The target is a GntR family transcriptional regulator from Lacticaseibacillus.

Target sequence: MELTVDFASTVPIYTQIRNAVIQAIADGRLKSSEVLPSVRALGSALGVNYHTVNKAYTQLADEGFITMRRGLGAMVAEQLPAVDPHFEAEVVPQMKALFTEAKVRTVDRQTLVALIDQVYDEGWHH

Starting nanobody, numbered sequentially along the chain rather than by an antibody scheme: QVQLQESGGGLVQAGGSLRLSCAASGGTRSILGMAWFRQAPGKAREFAAGIFFDDGSTDYEDSVKGRFTISRDNAKNTMYLQMNSLKPEDTAVYYCAASRLFDDLPLSSREYYDYWGKGTQVTVSS

Here is the predicted structure of the unmutated complex.
Amino acid sequence: MELTVDFASTVPIYTQIRNAVIQAIADGRLKSSEVLPSVRALGSALGVNYHTVNKAYTQLADEGFITMRRGLGAMVAEQLPAVDPHFEAEVVPQMKALFTEAKVRTVDRQTLVALIDQVYDEGWHH
Amino acid sequence: QVQLQESGGGLVQAGGSLRLSCAASGGTRSILGMAWFRQAPGKAREFAAGIFFDDGSTDYEDSVKGRFTISRDNAKNTMYLQMNSLKPEDTAVYYCAASRLFDDLPLSSREYYDYWGKGTQVTVSS
Repeated sequence: MELTVDFASTVPIYTQIRNAVIQAIADGRLKSSEVLPSVRALGSALGVNYHTVNKAYTQLADEGFITMRRGLGAMVAEQLPAVDPHFEAEVVPQMKALFTEAKVRTVDRQTLVALIDQVYDEGWHH
Repeated sequence: QVQLQESGGGLVQAGGSLRLSCAASGGTRSILGMAWFRQAPGKAREFAAGIFFDDGSTDYEDSVKGRFTISRDNAKNTMYLQMNSLKPEDTAVYYCAASRLFDDLPLSSREYYDYWGKGTQVTVSS
């Protein structure tokens, strides 16, 4: 699994790692039940403290994307998370806020639809 | 954030019993293991008993084997330590500890735990 982090970004490193793991799942580069690098191994590979990697892994596990299997390590969940009350309460409003800003910036509807299609067309089916 | 609250400590005569409780809160579906550590006067904080959450397997310090039993109640997010046949050398502050660390460390390793309670005093009189 190839991950990079941008130390100059205002996005926290652990958030970048979380997002990269989710992207790898969406792209099919990480499959259901696939084992991830240990927090120490990934920390070494990225040049970050392993506690930062563990913070990302903890968040991914809380969200249902990964689980810990003793003896094997962190792994992609056998069944990936579905829409749930947390997604409805927390994630959907954030998406609406982004779409509202895009509307004010005069991004047309077809541009937004094309972005949605691009996200859904990228990844493991390619 | 995991928050841990210990209870059940107190004064007991040698040969007696106590049951410690540790309630976890903060929406912590990813807790991988929990343990009790104890700190006697003038000594370092040391492992007493632990339990992995995946398979319920346990580990105990030799001096408490057969006298202490660690267990958990999944419905209440609560861990227990049943302490029987108490001795004056069991006098200590008992700390609840929890781990969300995605690393293959033993239950007895202090480095495995990233959340700690404030402790509860157990005093065993002769």

Every structure and every shift in binding described here is a computed prediction, not a measurement.

Does F52I raise binding? The binder's Phe52 sits in CDR2, the second of its three binding loops, where its ring rests against the target's Arg70. The change lowers predicted binding, so the starting design remains the incumbent, the best design so far. The mutant has no reliable modelled placement on the target. A plausible reason is that a flat aromatic ring suits arginine's flat, positively charged end group better than branched isoleucine does.

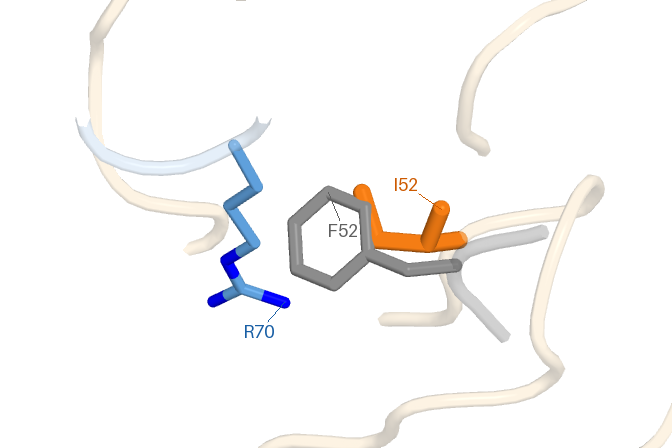
Close-up of F52I beside the target's Arg70, with the old side chain in gray, the new one in orange and the target in blue. Here and below, any dashes link polar atoms that lie close in one sampled model; the discussion ignores those that don't recur across predictions.

Were the binder to carry S57W and D103E, how would it fare? Ser57 in CDR2 hydrogen bonds to the target's Arg70, and Asp103 in CDR3 forms a salt bridge with the target's Arg40. The mutant is predicted to bind better, and both changes carry forward into a new incumbent.

Trp57 now lies against Arg70. Glu103 keeps the salt bridge, presses against the target's Val39 and Arg40, and hydrogen bonds to the Arg40 backbone. Elsewhere, the binder's Asp54 gains packing and a salt bridge with the target's Arg69, while its Ser30 loses a hydrogen bond to the backbone of the target's Asp62. A broad ring and a longer acidic side chain could both help, but arriving together, they cannot be credited separately.

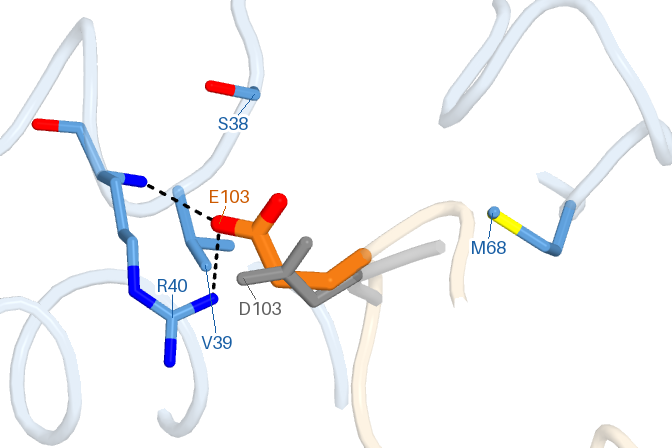
Close-up of D103E with the target's Ser38, Val39, Arg40 and Met68.

What is the net effect of F102T? Phe102 in CDR3 nestles among the target's Tyr57, Thr58, Ala61, Ile66, Met68 and Ala74, and its backbone hydrogen bonds to the target's Asn54. The prediction is a large loss in binding, and the incumbent stays. No dependable bound arrangement emerges. Threonine is probably too small and too polar to fill this largely hydrophobic pocket.

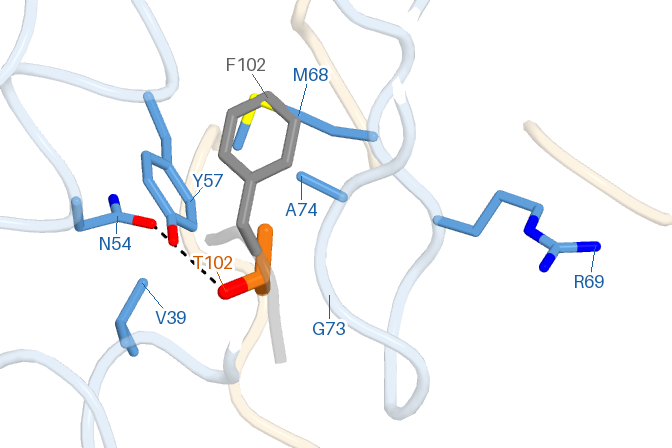
Close-up of F102T with target residues including Val39, Asn54, Tyr57, Met68 and Ala74.

Does F102V, which puts valine in place of that same pocket-filling ring, make the binder less effective? Yes, it is predicted to be far less effective, and Phe102 is kept. This mutant cannot be placed with confidence either. Valine is about the size of threonine but has no hydroxyl, so the two results suggest that hydrophobicity alone is insufficient. The pocket seems to need the ring's volume or shape as well.

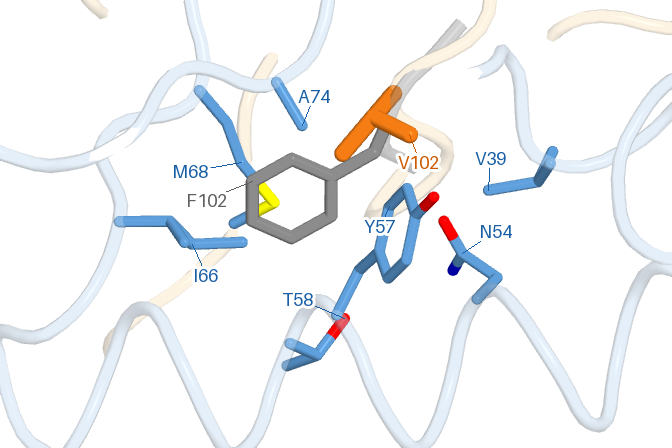
Close-up of F102V with target residues including Tyr57, Thr58, Ile66, Met68 and Ala74.

Would the D54W mutant be preferred over the incumbent? Asp54 in CDR2 touches the target's Arg69 and pairs with its positive charge. Neither design is predicted to bind better, so aspartate stays. Trp54 leans on the target's Met68 and Arg70 instead, and the binder's Arg100 loses its salt bridge to the target's Asp62. The added packing may roughly repay the lost charge pairing.

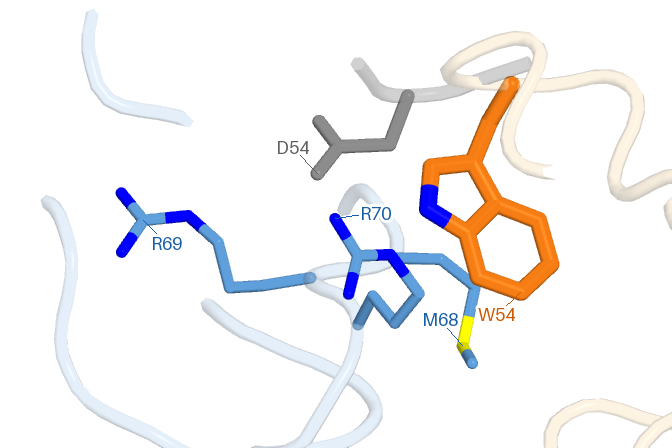
Close-up of D54W with the target's Met68, Arg69 and Arg70.

Do F52M and E103T together raise binding? Phe52 lies against the target's Arg70, while Glu103 touches the target's Val39 and holds Arg40 through packing, a salt bridge and a hydrogen bond to its backbone. The pair lowers predicted binding, and neither change is kept. Where the mutant would sit is uncertain. Methionine gives up the aromatic face, and threonine gives up both reach and negative charge, so either or both could be responsible.

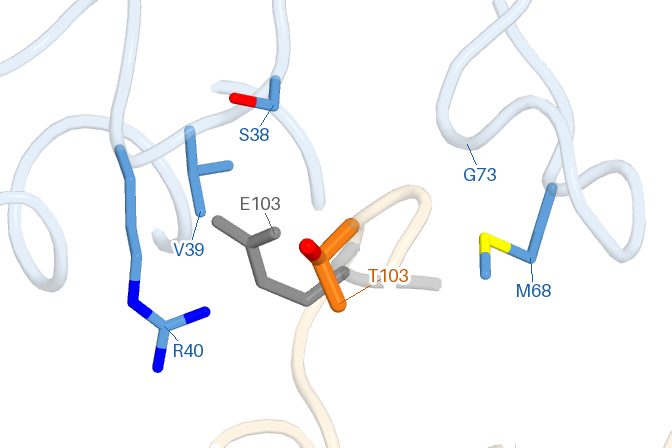
Close-up of E103T with the target's Ser38, Val39, Arg40, Met68 and Gly73.

How would the binder fare with F52D, trading the ring beside the target's Arg70 for an acid? It is expected to fare far worse than the incumbent, which stands. An aspartate near an arginine might suggest a salt bridge, but no convincing complex is modelled. Salt bridges need suitable distance and geometry, and this short side chain may offer neither. It also adds negative charge to a loop that already holds the binder's Asp54 and Asp55.

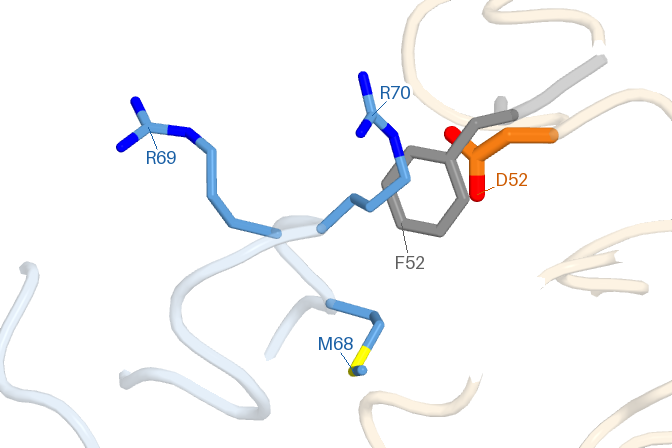
Close-up of F52D with the target's Met68, Arg69 and Arg70.

What does D104S do to binding overall? Asp104 in CDR3 sits against the target's Gly71 and hydrogen bonds to its backbone. There is essentially no net predicted effect, and the incumbent is retained. Ser104 only grazes the target's Gly71, Leu72 and Gly73. The binder's Ser30 also loses its hydrogen bond to the target's Asp62, and its Asp54 lets go of the target's Arg69. These polar contacts may contribute little on balance, perhaps because water can replace them.

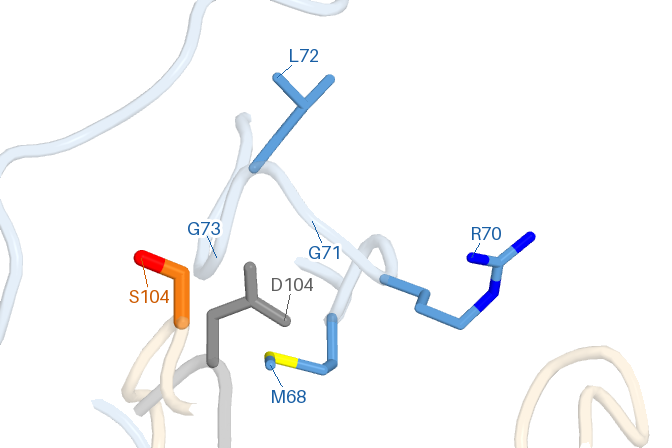
Close-up of D104S with the target's Met68, Arg70, Gly71, Leu72 and Gly73.

Does L101E leave the binder less effective? Leu101 in CDR3 rests against Asn54, on one of the target's helices. Yes, predicted binding falls sharply, and leucine stays. With no trustworthy placement for the mutant, the reason has to be inferred. Glutamate would have to shed water to lie where leucine does, and neutral asparagine offers no opposite charge in return.

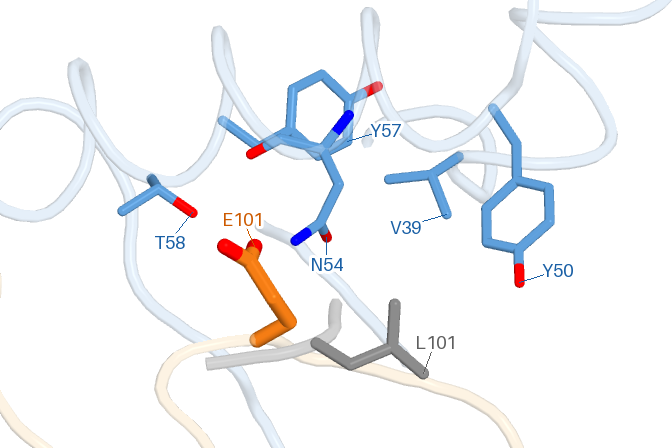
Close-up of L101E, laid onto the earlier design's pose, with the target's Val39, Tyr50, Asn54, Tyr57 and Thr58.

Would F52Q, which swaps the ring on the target's Arg70 for a neutral amide, be preferred? No, the incumbent is predicted to bind better and keeps its place. Gln52 makes no lasting contact with the target. Packing also disappears between the binder's Asp54 and the target's Arg69, and between the binder's Leu101 and the target's Asn54. The ring may therefore help seat both CDR2 and CDR3, beyond making its own contact.

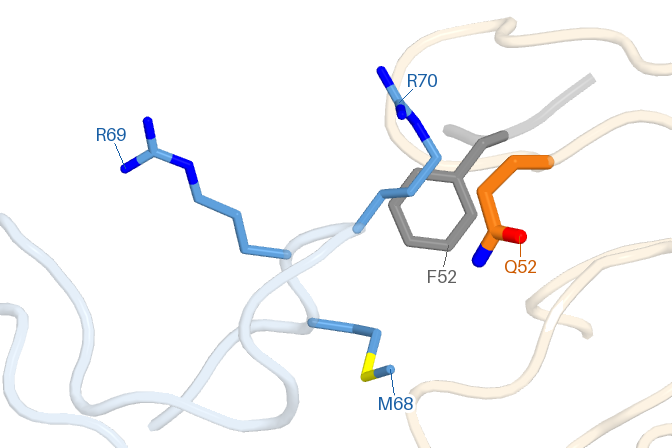
Close-up of F52Q with the target's Met68, Arg69 and Arg70.

Does E103A improve binding? It trims to a methyl group the glutamate that touches the target's Val39 and bonds with both the side chain and backbone of Arg40. It doesn't: predicted binding drops, and Glu103 remains. The bound arrangement is uncertain, but because this change comes alone, it points to the glutamate side chain itself. Alanine probably cannot reach as far, and it offers neither charge nor side-chain hydrogen bonds.

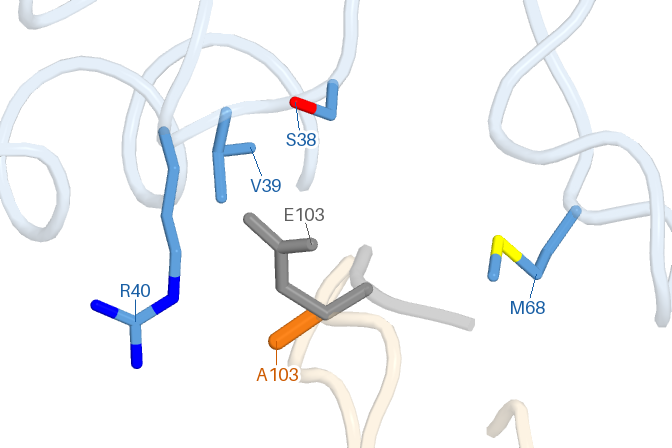
Close-up of E103A with the target's Ser38, Val39, Arg40 and Met68.

If the binder carried F52W and D104E, how would it compare with the incumbent? Phe52 contacts the target's Arg70, and Asp104 touches the target's Gly71 and bonds to its backbone. This mutant is predicted to bind better and becomes the incumbent, bringing both changes along.

Trp52 reaches the target's Met68 as well as Arg70. Glu104 keeps the Gly71 contacts and adds a hydrogen bond to the backbone of the target's Gly73. Meanwhile, the binder's Asp54 parts from the target's Arg69, and its Glu103 loses the salt bridge to the target's Arg40. A benefit from the larger ring would fit the losses seen with nonaromatic residues at position 52, though the longer acid could equally be contributing.

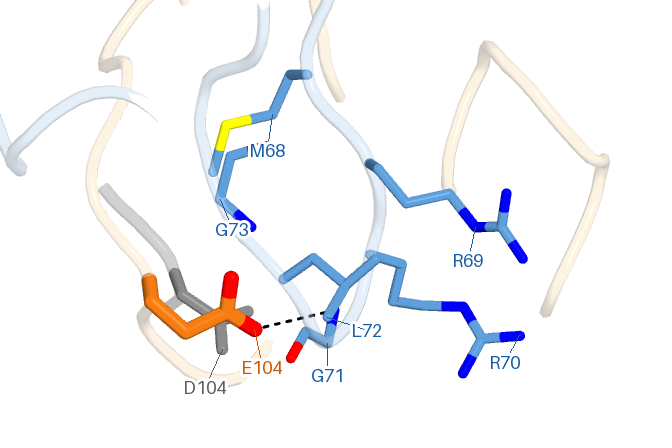
Close-up of D104E with the target's stretch from Met68 to Gly73.

What is the net effect of combining W57Q and E103S? Trp57 lies against the target's Arg70, and Glu103 now touches the target's Val39 and Arg40 and hydrogen bonds to the backbone of each. The result is a large predicted loss, so both changes are dropped. The mutant finds no well-defined position on the target. Removing a ring from CDR2 and a long acid from CDR3 probably loosens separate anchors at once, although their shares of the loss are unknown.

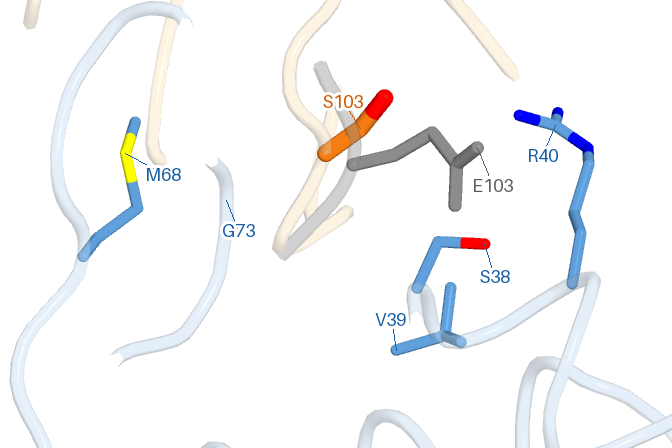
Close-up of E103S with the target's Ser38, Val39, Arg40, Met68 and Gly73.

Does L32I make the binder less effective? Leu32 in CDR1 leans against the target's Met68. No, it is predicted to be more effective, and Ile32 joins the incumbent.

Isoleucine still touches Met68, and the differences appear elsewhere. The binder's Ser30 now meets the target's Thr58 and uses its own backbone to hydrogen bond to the target's Asp62. The binder's Asp54 again touches the target's Arg69, while its Glu103 loses the hydrogen bonds to the target's backbone at Val39 and Arg40. Isoleucine branches closer to the backbone than leucine, which may nudge CDR1 into a better fit while preserving the hydrophobic contact.

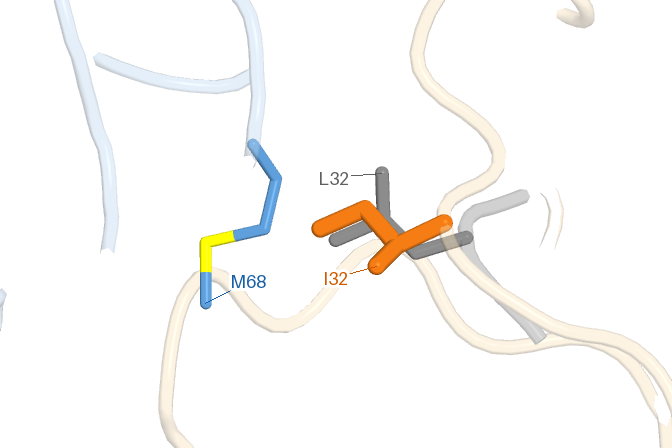
Close-up of L32I with the target's Met68.

Would G33A be preferred for engaging the target? Gly33 in CDR1 has no consistent contact with it. Yes, the mutant is predicted to bind better and takes over as incumbent.

Ala33 makes no consistent contact either, so direct interactions do not explain the gain. The backbone of the binder's Arg29 gains a hydrogen bond to the target's Asp62, the binder's Glu104 meets the target's Arg70, and its Glu103 slips away from the target's Val39. Alanine restricts the backbone more than glycine does, so it may steady the loop or improve packing within the nanobody.

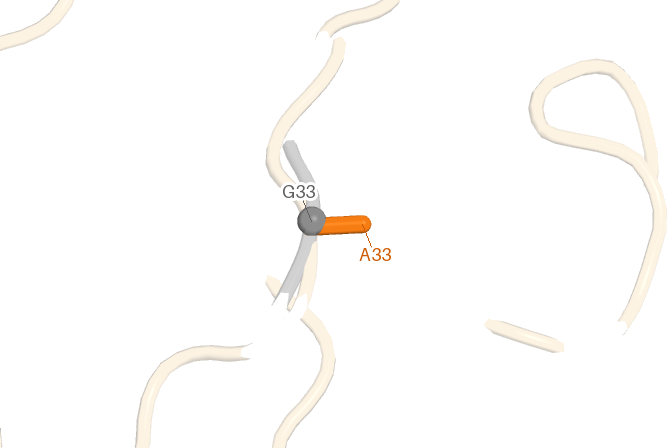
Close-up of G33A, with no target residue near enough to be drawn.

The best design overall carries L32I, G33A, F52W, S57W, D103E and D104E. It is predicted to bind far better than the starting nanobody, with moderate confidence in the modelled interface.

Final sequence: QVQLQESGGGLVQAGGSLRLSCAASGGTRSIIAMAWFRQAPGKAREFAAGIWFDDGWTDYEDSVKGRFTISRDNAKNTMYLQMNSLKPEDTAVYYCAASRLFEELPLSSREYYDYWGKGTQVTVSS

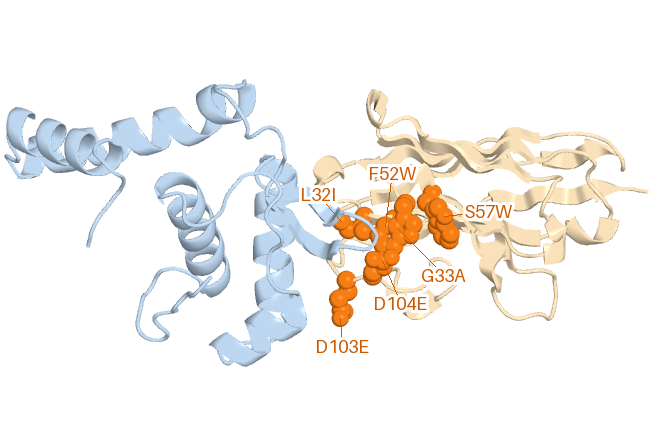
The whole final complex, with the target in pale blue, the binder in pale orange and the side chains that differ from the start as orange spheres.

For this target, the predictions favor a binder with a hydrophobic center in CDR3. Phe102 fills the pocket lined by the target's Tyr57, Thr58, Ala61, Ile66 and Met68, and neighboring Leu101 ends up against the target's Tyr50. In CDR2, they favor aromatic rings at positions 52 and 57 around the target's Arg70, which also forms a salt bridge with the binder's Asp55. Long acids suit positions 103 and 104, reaching the target's Arg40 and Gly71 backbone respectively, although serine did about as well as aspartate at 104. Each tryptophan arrived with a glutamate, so their individual gains remain unresolved.

In CDR1, the predictions favor isoleucine at 32 and alanine at 33, possibly for their effect on loop shape. The binder's Arg29 and Ser30 then join its Arg100 around the target's Asp62. Position 54 looks permissive, accepting aspartate or tryptophan. What the predictions argue against is shrinking Phe102, placing an acid at 101, cutting Glu103 back to a small neutral residue, or replacing the ring at 52 with a nonaromatic side chain, especially aspartate.